# Substitutions in a minibinder against an S24 family peptidase

The target was an S24 family peptidase from Methylosinus.

Target sequence: MGFNGKTRAATPDAAQLIRSTGFSMAPTIADRALIMVDRFSRDVVDGEIYVVSLGDEVRIKRVHKAISGKITLESDNDDKRLFPDEELSPADSMQLRVRGRAFWTEKEL

Starting binder sequence: SVAKELVEKLKRRFGKIKVKIDPKKDKLIAYGENFVVEQDGDTVIFYPLDKKGKELLPAVFLNANDFLRLI

The predicted pose of the binder on its target:
């Protein structure tokens, strides 16, 4: 039993394990699902999922970045009345803080 | 022990999880559908897996009590 694998080359600051809250990214990320975030991947690649903050509010959204530089925060949940996409004003785009890229989530049960 | 508590929570949360436990040494390894967890005393290493079952990097080290609070 037991592995001496806890000495695997892992960088404690490179990734973070968090738990999602809510349904805005369902079915891609389930409510209460575990998520791995790459904290070094903070340059937006169009269509990837990021942990972002605007002011004090932290969100997990799919980020679209147009050639113009316009940023849209997409909720993967199809109910757009409850989970609308958010096109950011230029001011909000400048204040957006990208915390890292969500690159893994537990499989849906 | 931490290992025994972890087995109970992992099975409650994930159901279909294969666990190898050594309670005398307070150690565990658990195989989720797309992750592996290793626990040794107060330390957990969490390994995300891709769709082919290959380890994605990086893995995460965290305190076992913190992990227990996540699951």
């Amino acid at each position: 039993m037991g592995f001496n694998g806890k000495t695997r080359a892992a960088t404690p600051d490179a990734a973070q394990l968090i738990r999602s809250t809510g349904f805005s990214m369902a079915p891609t990320i389930a409510d209460r699902a575990l998520i791995m975030v790459d904290r070094f991947s903070r340059d937006v690649v169009d269509g990837e999922i990021y942990v972002v903050s605007l002011g004090d509010e932290v969100r997990i959204k799919r980020v679209h970045k147009a050639i113009s530089g316009k940023i849209t925060l997409e909720s993967d949940n199809d109910d757009k009345r409850l989970f609308p996409d958010e096109e950011l004003s230029p001011a909000d785009s400048m204040q957006l803080r990208v915390r890292g890229r969500a690159f893994w989530t537990e499989k849906e049960l | 022990s931490v290992a025994k508590e972890l087995v109970e929570k992992l099975k409650r949360r994930f159901g279909k999880i294969k666990v190898k436990i050594d309670p005398k040494k307070d150690k565990l390894i658990a195989y989720g559908e797309n992750f592996v967890v290793e626990q040794d005393g107060d330390t957990v290493i969490f390994y995300p897996l891709d769709k082919k079952g290959k380890e994605l990097l990086p893995a995460v080290f965290l305190n076992a009590n913190d992990f227990l609070r996540l699951i």

All structures and binding outcomes here were computed predictions, and none was measured experimentally.

## Round 1

The binder received isoleucine in place of Phe14 in helix 1 and asparagine in place of Leu62 in strand 5. Its ranking hardly moved, so the starting design remained the running best. Phe14 had rested against target Glu106, which the smaller isoleucine only grazed, and position 62 stayed peripheral. The binder shifted, gaining and losing contacts in a trade that may have balanced out.

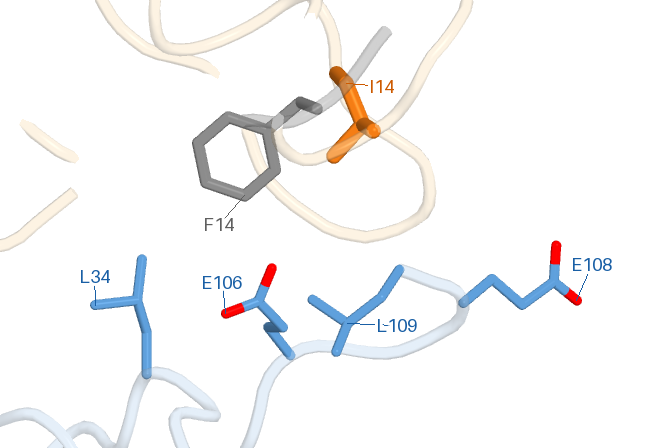
Isoleucine (orange) in place of Phe14 (gray), with target Leu34, Glu106 and Leu109 (blue). In every panel, a dashed line is a polar contact in that particular model; the text follows the consensus of the predictions, so the two can differ.

## Round 2

Strand 4 took leucine in place of Phe46 and threonine in place of Tyr47, and the modelled interaction got weaker. Phe46 had touched target Leu17, Leu34 and Trp104, whereas leucine reached Leu17 and Met36. Binder Leu49 also lost its backbone hydrogen bond to target Trp104. Position 47 had no lasting contact either way, making the missing ring at 46 the likelier cause.

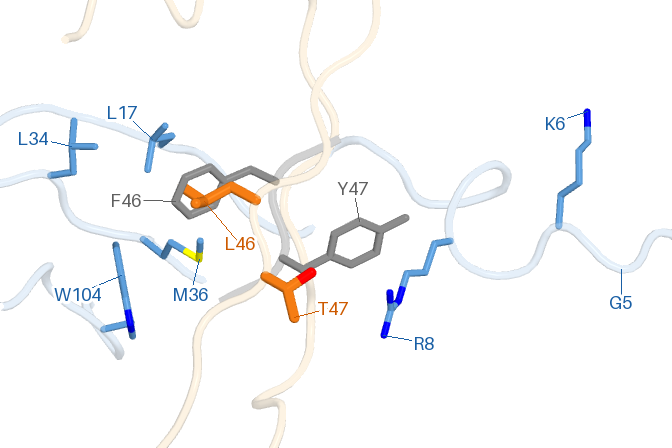
Leucine in place of Phe46 and threonine in place of Tyr47, with target Leu17, Leu34, Met36 and Trp104.

## Round 3

Glutamine in place of Phe61, in strand 5, was predicted to strengthen binding and entered the running best. The phenylalanine had lain against target Ala10, while glutamine merely brushed target Arg8. These contacts did not explain the gain, although a polar side chain may have suited a partly exposed site.

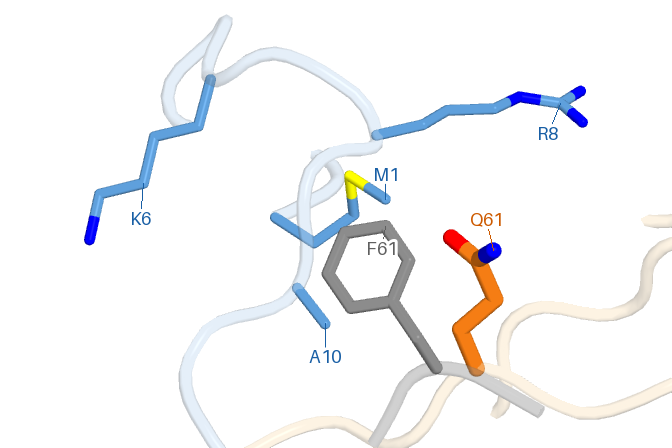
Glutamine in place of Phe61, with target Arg8 and Ala10.

## Round 4

Isoleucine in place of Lys51 and phenylalanine in place of Leu56, both loop positions, left the ranking about level and were not kept. Ile51 gained a backbone hydrogen bond to target Lys107. Phe56 gave up the leucine's contacts with target Phe103 and Trp104, but the pose shifted and binder Leu57 took them over, perhaps compensating.

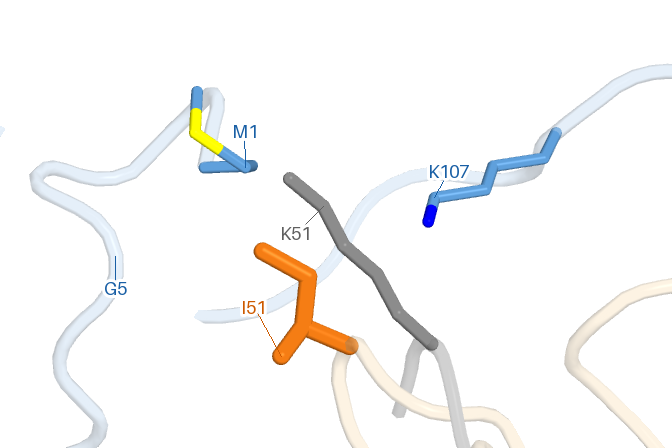
Isoleucine in place of Lys51, with target Lys107 and the old binder overlaid on the new pose.

## Round 5

Phenylalanine in place of Pro48, in strand 4, was computed to be strongly unfavorable. Proline had nestled against target Met36, Phe103 and Trp104, and the variant could not be placed on the target reliably. A large ring probably did not fit where the compact proline had sat.

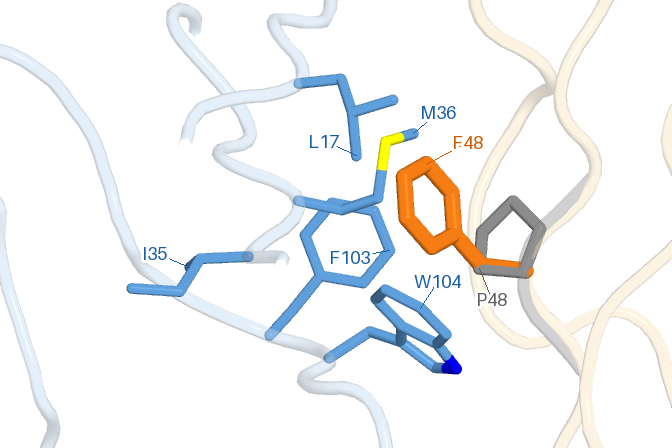
Phenylalanine in place of Pro48, overlaid on the earlier pose, with target Met36, Phe103 and Trp104.

## Round 6

With lysine in place of Arg13 in helix 1 and tryptophan in place of Leu70 in helix 2, the design ranked lower. Lysine lost the arginine's salt bridge to target Glu106 and its hydrogen bond to the backbone of target Arg32. Tryptophan covered more of the target than leucine had, but binder Phe67 came away from target Leu17. Either substitution could have been responsible.

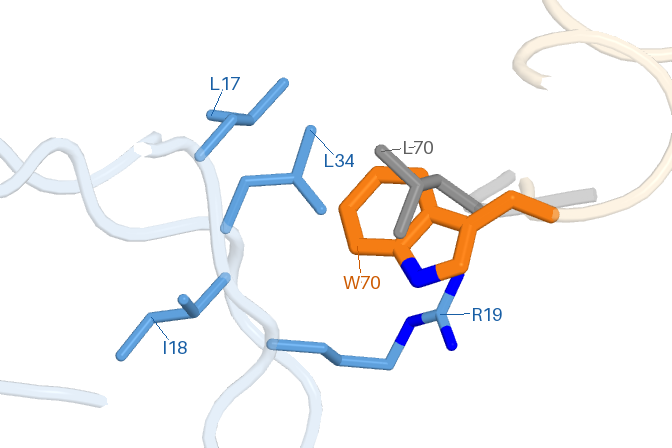
Tryptophan in place of Leu70, with target Leu17, Ile18, Arg19 and Leu34 and the old binder overlaid on the new pose.

## Round 7

The binder's loops took valine in place of Asn34 and phenylalanine in place of Leu57, and the modelled interface deteriorated. Valine kept the backbone hydrogen bond to target Trp104 but, lacking a side-chain amide, lost the bond to the backbone of target Thr105. Phe57 touched more of the target than leucine had, including Ala15 and Phe103. The lost bond was a plausible cause, though not isolated.

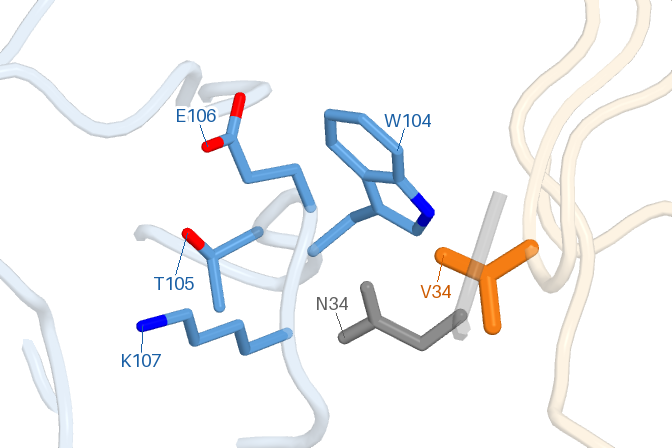
Valine in place of Asn34, with target Trp104, Thr105 and Glu106.

## Round 8

Phenylalanine in place of Gln61 and isoleucine in place of Leu62, in strand 5, were predicted to weaken binding. Gln61 had only skimmed target Arg8, and neither new residue held a contact, so the interface offered little explanation. The result did agree with the preference for glutamine in round 3.

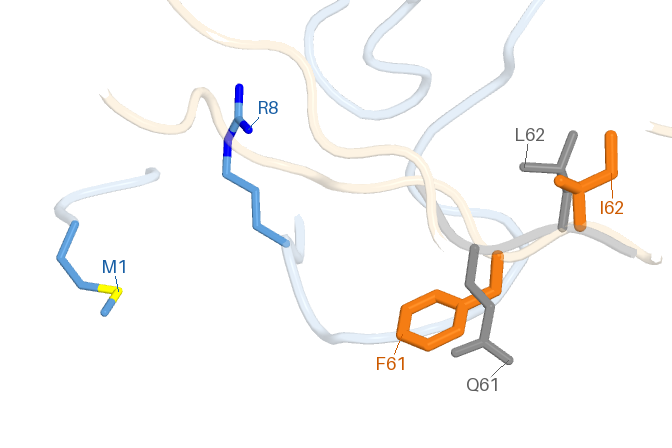
Phenylalanine in place of Gln61 and isoleucine in place of Leu62, with target Met1 and Arg8.

## Round 9

Tyrosine in place of Leu70, in helix 2, ranked lower. The backbone hydrogen bond to target Arg19 survived, but packing against target Leu17 gave way to a hydrogen bond with that residue's backbone. Binder Phe46 also lost target Leu34. The new polar bond apparently did not repay the lost hydrophobic contact.

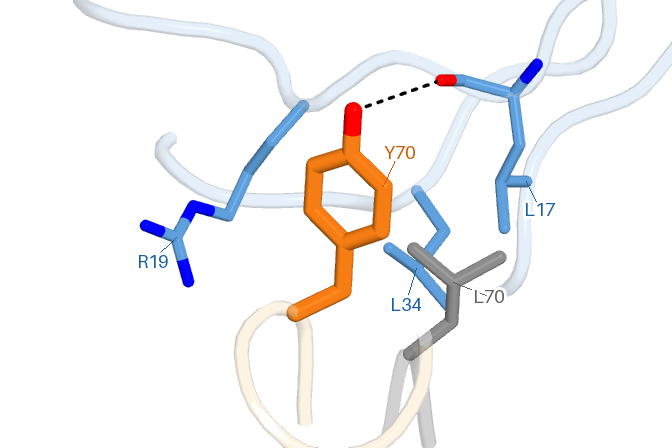
Tyrosine in place of Leu70, with target Leu17, Arg19 and Leu34.

## Round 10

With glycine in place of Glu33 in a loop and lysine in place of Ile45 in strand 4, the modelled interface improved, and both joined the running best. Position 33 only skirted target Lys107 and Leu109 before and after, while position 45 had no stable contact. The pose shifted, bringing binder Phe35 onto target Glu106 and moving binder Pro58 from target Ala14 and Ala15 to Pro12. Glycine's flexibility may have allowed this, but neither substitution was tested alone.

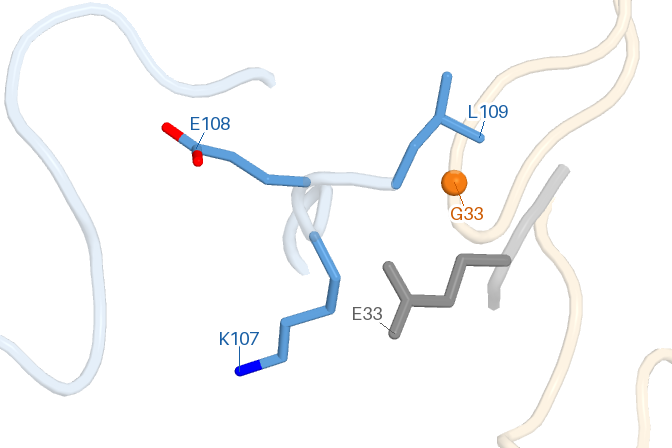
Glycine in place of Glu33, with target Lys107, Glu108 and Leu109.

## Round 11

Glutamine in place of Asn34, in the same loop, made the modelled interaction much weaker. Glutamine kept hydrogen bonds to target Trp104 and Lys107, but lost the one to the Thr105 backbone and the close packing along that stretch. The binder shifted, and its Phe35 left target Trp104 and Glu106. One extra methylene seemed enough to misplace the amide.

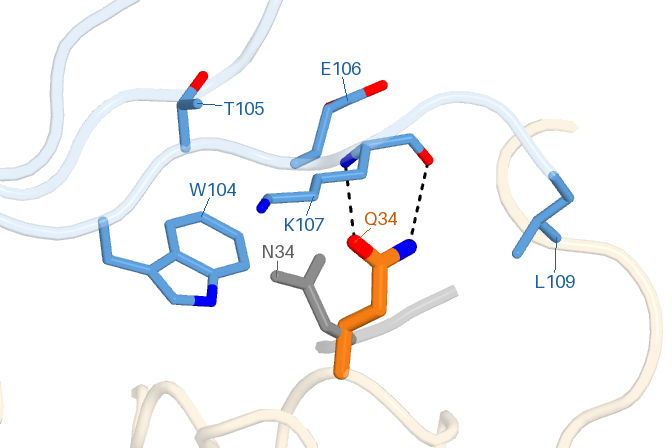
Glutamine in place of Asn34, with target Trp104, Thr105, Glu106 and Lys107.

## Round 12

Proline in place of Lys16 and isoleucine in place of Leu57, both in loops, were computed to be favorable and passed into the running best. Position 16 still only brushed target Leu109, and Ile57 kept target Phe103 while losing Pro12. No new contact explained the gain. Both residues restrict backbone motion, so either might have steadied its loop.

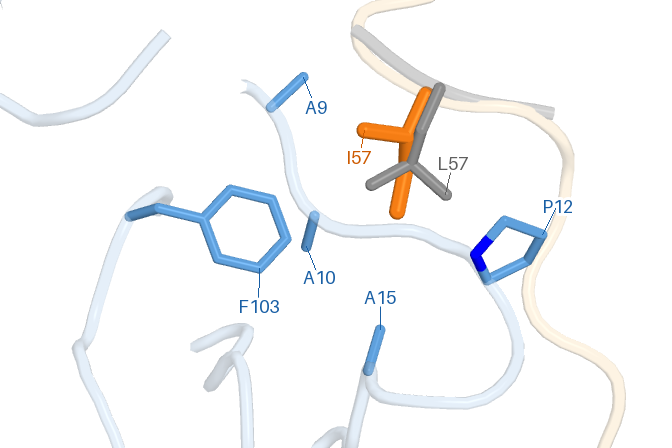
Isoleucine in place of Leu57, with target Pro12 and Phe103.

## Round 13

A design with leucine in place of Gly32 in a loop and arginine in place of Phe35 in strand 3 ranked far lower. No dependable binding pose emerged. Gly32 had scarcely reached target Leu109, whereas Phe35 had lain against target Trp104 and Glu106. Losing that aromatic packing, or the glycine's backbone freedom, could have caused the drop.

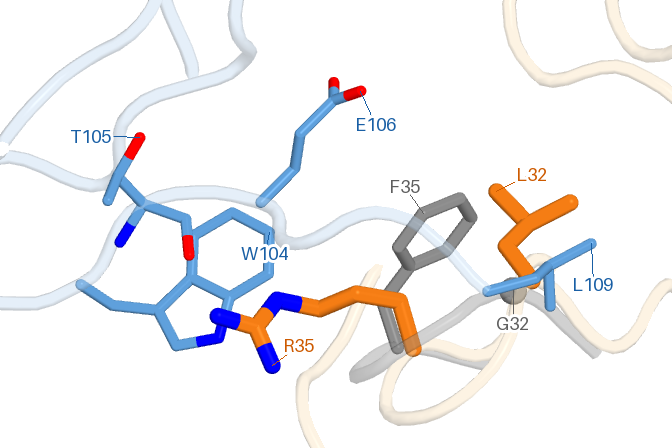
Arginine in place of Phe35 and leucine in place of Gly32, overlaid on the earlier pose, with target Trp104, Glu106 and Leu109.

## Round 14

Arginine in place of Pro16 left predicted binding essentially unchanged, and proline stayed. Both made only glancing contact from this loop with target Leu109. This suggested that proline's rigidity had not been essential in round 12.

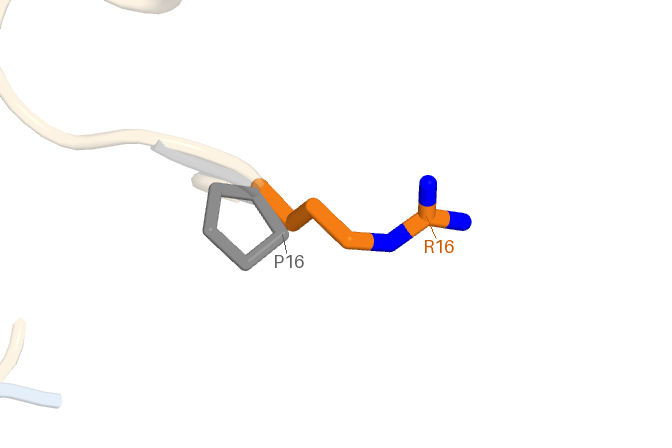
Arginine in place of Pro16, with no target residue near enough to draw.

## Round 15

Leucine in place of Ala59 in a loop and isoleucine in place of Leu70 in helix 2 were predicted to weaken binding greatly. Position 59 remained marginal, but Ile70 lost the leucine's firm contact with target Leu17 and Ile18 and its backbone hydrogen bond to Arg19, and the pose shifted. Branching close to the backbone may have suited the helix poorly, though Leu59 could have contributed.

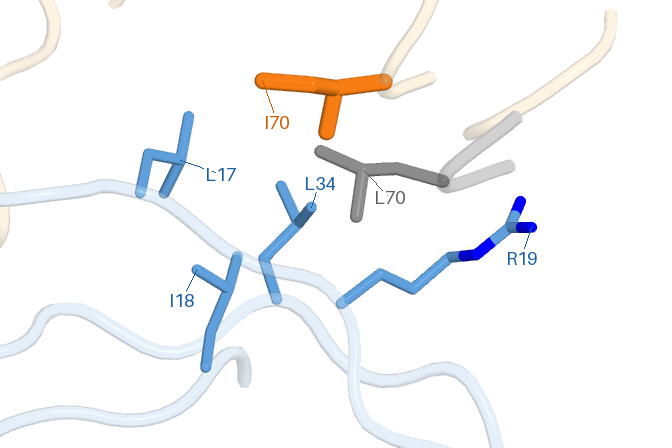
Isoleucine in place of Leu70, with target Leu17, Ile18 and Arg19.

## Round 16

Asparagine in place of Lys52 in a loop and isoleucine in place of Leu62 in strand 5 were computed to be roughly neutral and were not kept. Position 52 stayed off the interface. Ile62 sat more firmly on target Leu17 than leucine had, perhaps offset by binder Phe35 losing target Glu106.

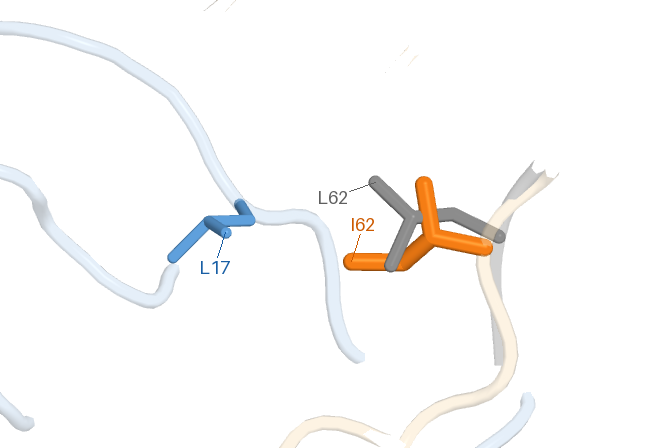
Isoleucine in place of Leu62, with target Leu17.

## Round 17

With threonine in place of Val60 in strand 5 and alanine in place of Leu70 in helix 2, the modelled interface deteriorated. Threonine kept target Met36 but lost Pro12. The short alanine no longer covered target Leu17 and Ile18, and the backbone bond to target Arg19 disappeared. Reduced hydrophobic packing at either site could have accounted for the result.

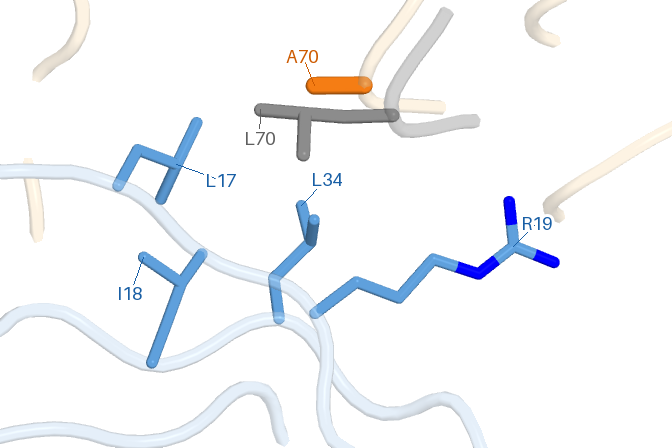
Alanine in place of Leu70, with target Leu17, Ile18 and Arg19.

## Round 18

Helix 1 took leucine in place of Arg13 and tyrosine in place of Phe14. The variant ranked alongside the running best without replacing it. Leucine lost the arginine's links to target Arg32 and Glu106, while tyrosine turned a faint contact with Glu106 into packing and a hydrogen bond. One partner for this carboxylate may have stood in for another, and any repulsion from target Arg32 was also removed.

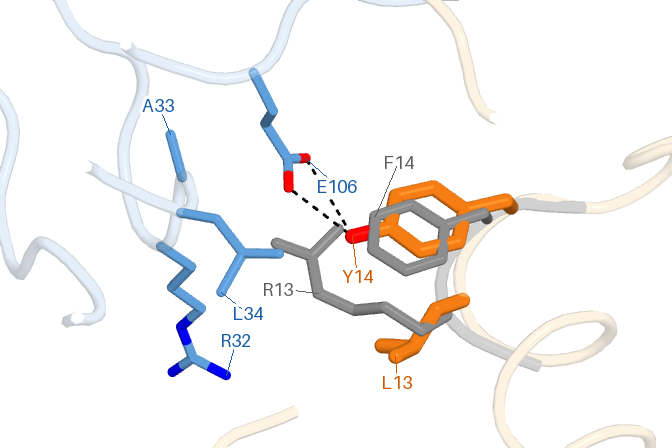
Tyrosine in place of Phe14 and leucine in place of Arg13, with target Arg32 and Glu106.

## Round 19

Alanine in place of Leu62 in strand 5 and lysine in place of Leu70 in helix 2 were computed to be unfavorable. Alanine gave up only a light touch on target Leu17. Lysine still lay on target Leu17 but lost Ile18 and the backbone bond to Arg19. A positive charge probably suited this hydrophobic patch beside an arginine poorly, although its effect was not isolated.

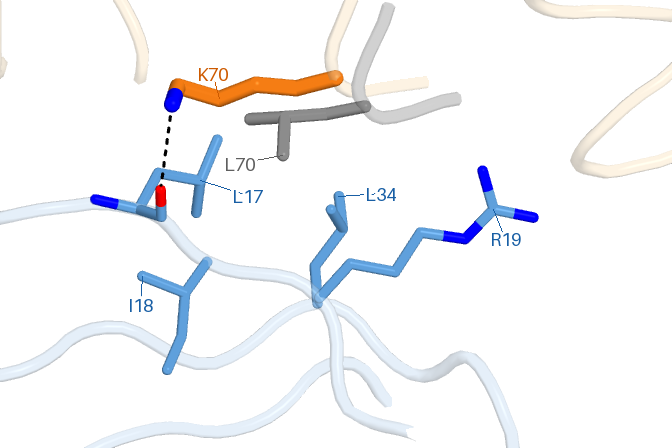
Lysine in place of Leu70, with target Leu17, Ile18 and Arg19.

## The overall best design

The design from round 12 was the overall best and ranked far higher than the start. It carried proline in place of Lys16, glycine in place of Glu33, lysine in place of Ile45, isoleucine in place of Leu57 and glutamine in place of Phe61.

Final binder sequence: SVAKELVEKLKRRFGPIKVKIDPKKDKLIAYGGNFVVEQDGDTVKFYPLDKKGKELIPAVQLNANDFLRLI

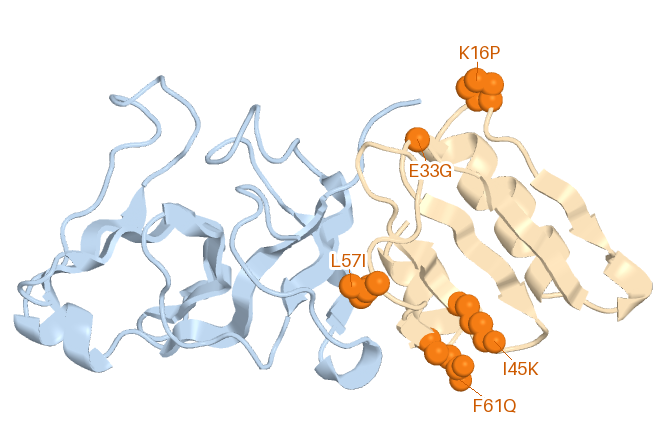
The final complex, with the target pale blue, the binder pale orange and side chains that differ from the start as orange spheres.

## What the predictions favored

The predictions favored a closely fitted hydrophobic face. Binder Phe46 spanned target Leu17, Leu34, Met36 and Trp104, with a compact proline beside it at position 48. Binder Phe35, Leu56 and Ile57 together covered target Phe103 and Trp104, while binder Pro58 and Val60 met target Pro12. Leucine was preferred at binder position 70, against target Leu17 and Ile18. Every design that replaced it ranked lower, although only tyrosine was tested alone.

The favored polar contacts were backbone hydrogen bonds from binder Asn34 and Leu49 to target Trp104 and from binder Leu70 to target Arg19, along with the short amide of Asn34 reaching the target backbone at Thr105 and Lys107. Target Glu106 appeared to accept either arginine at binder position 13 or tyrosine at 14.

Predicted gains came from substitutions at the margins of the interface or away from it, with glutamine at 61 the only one isolated. The predictions argued against bulk at binder position 48, a longer amide at 34 and, less certainly, removing the aromatic rings at 35 and 46.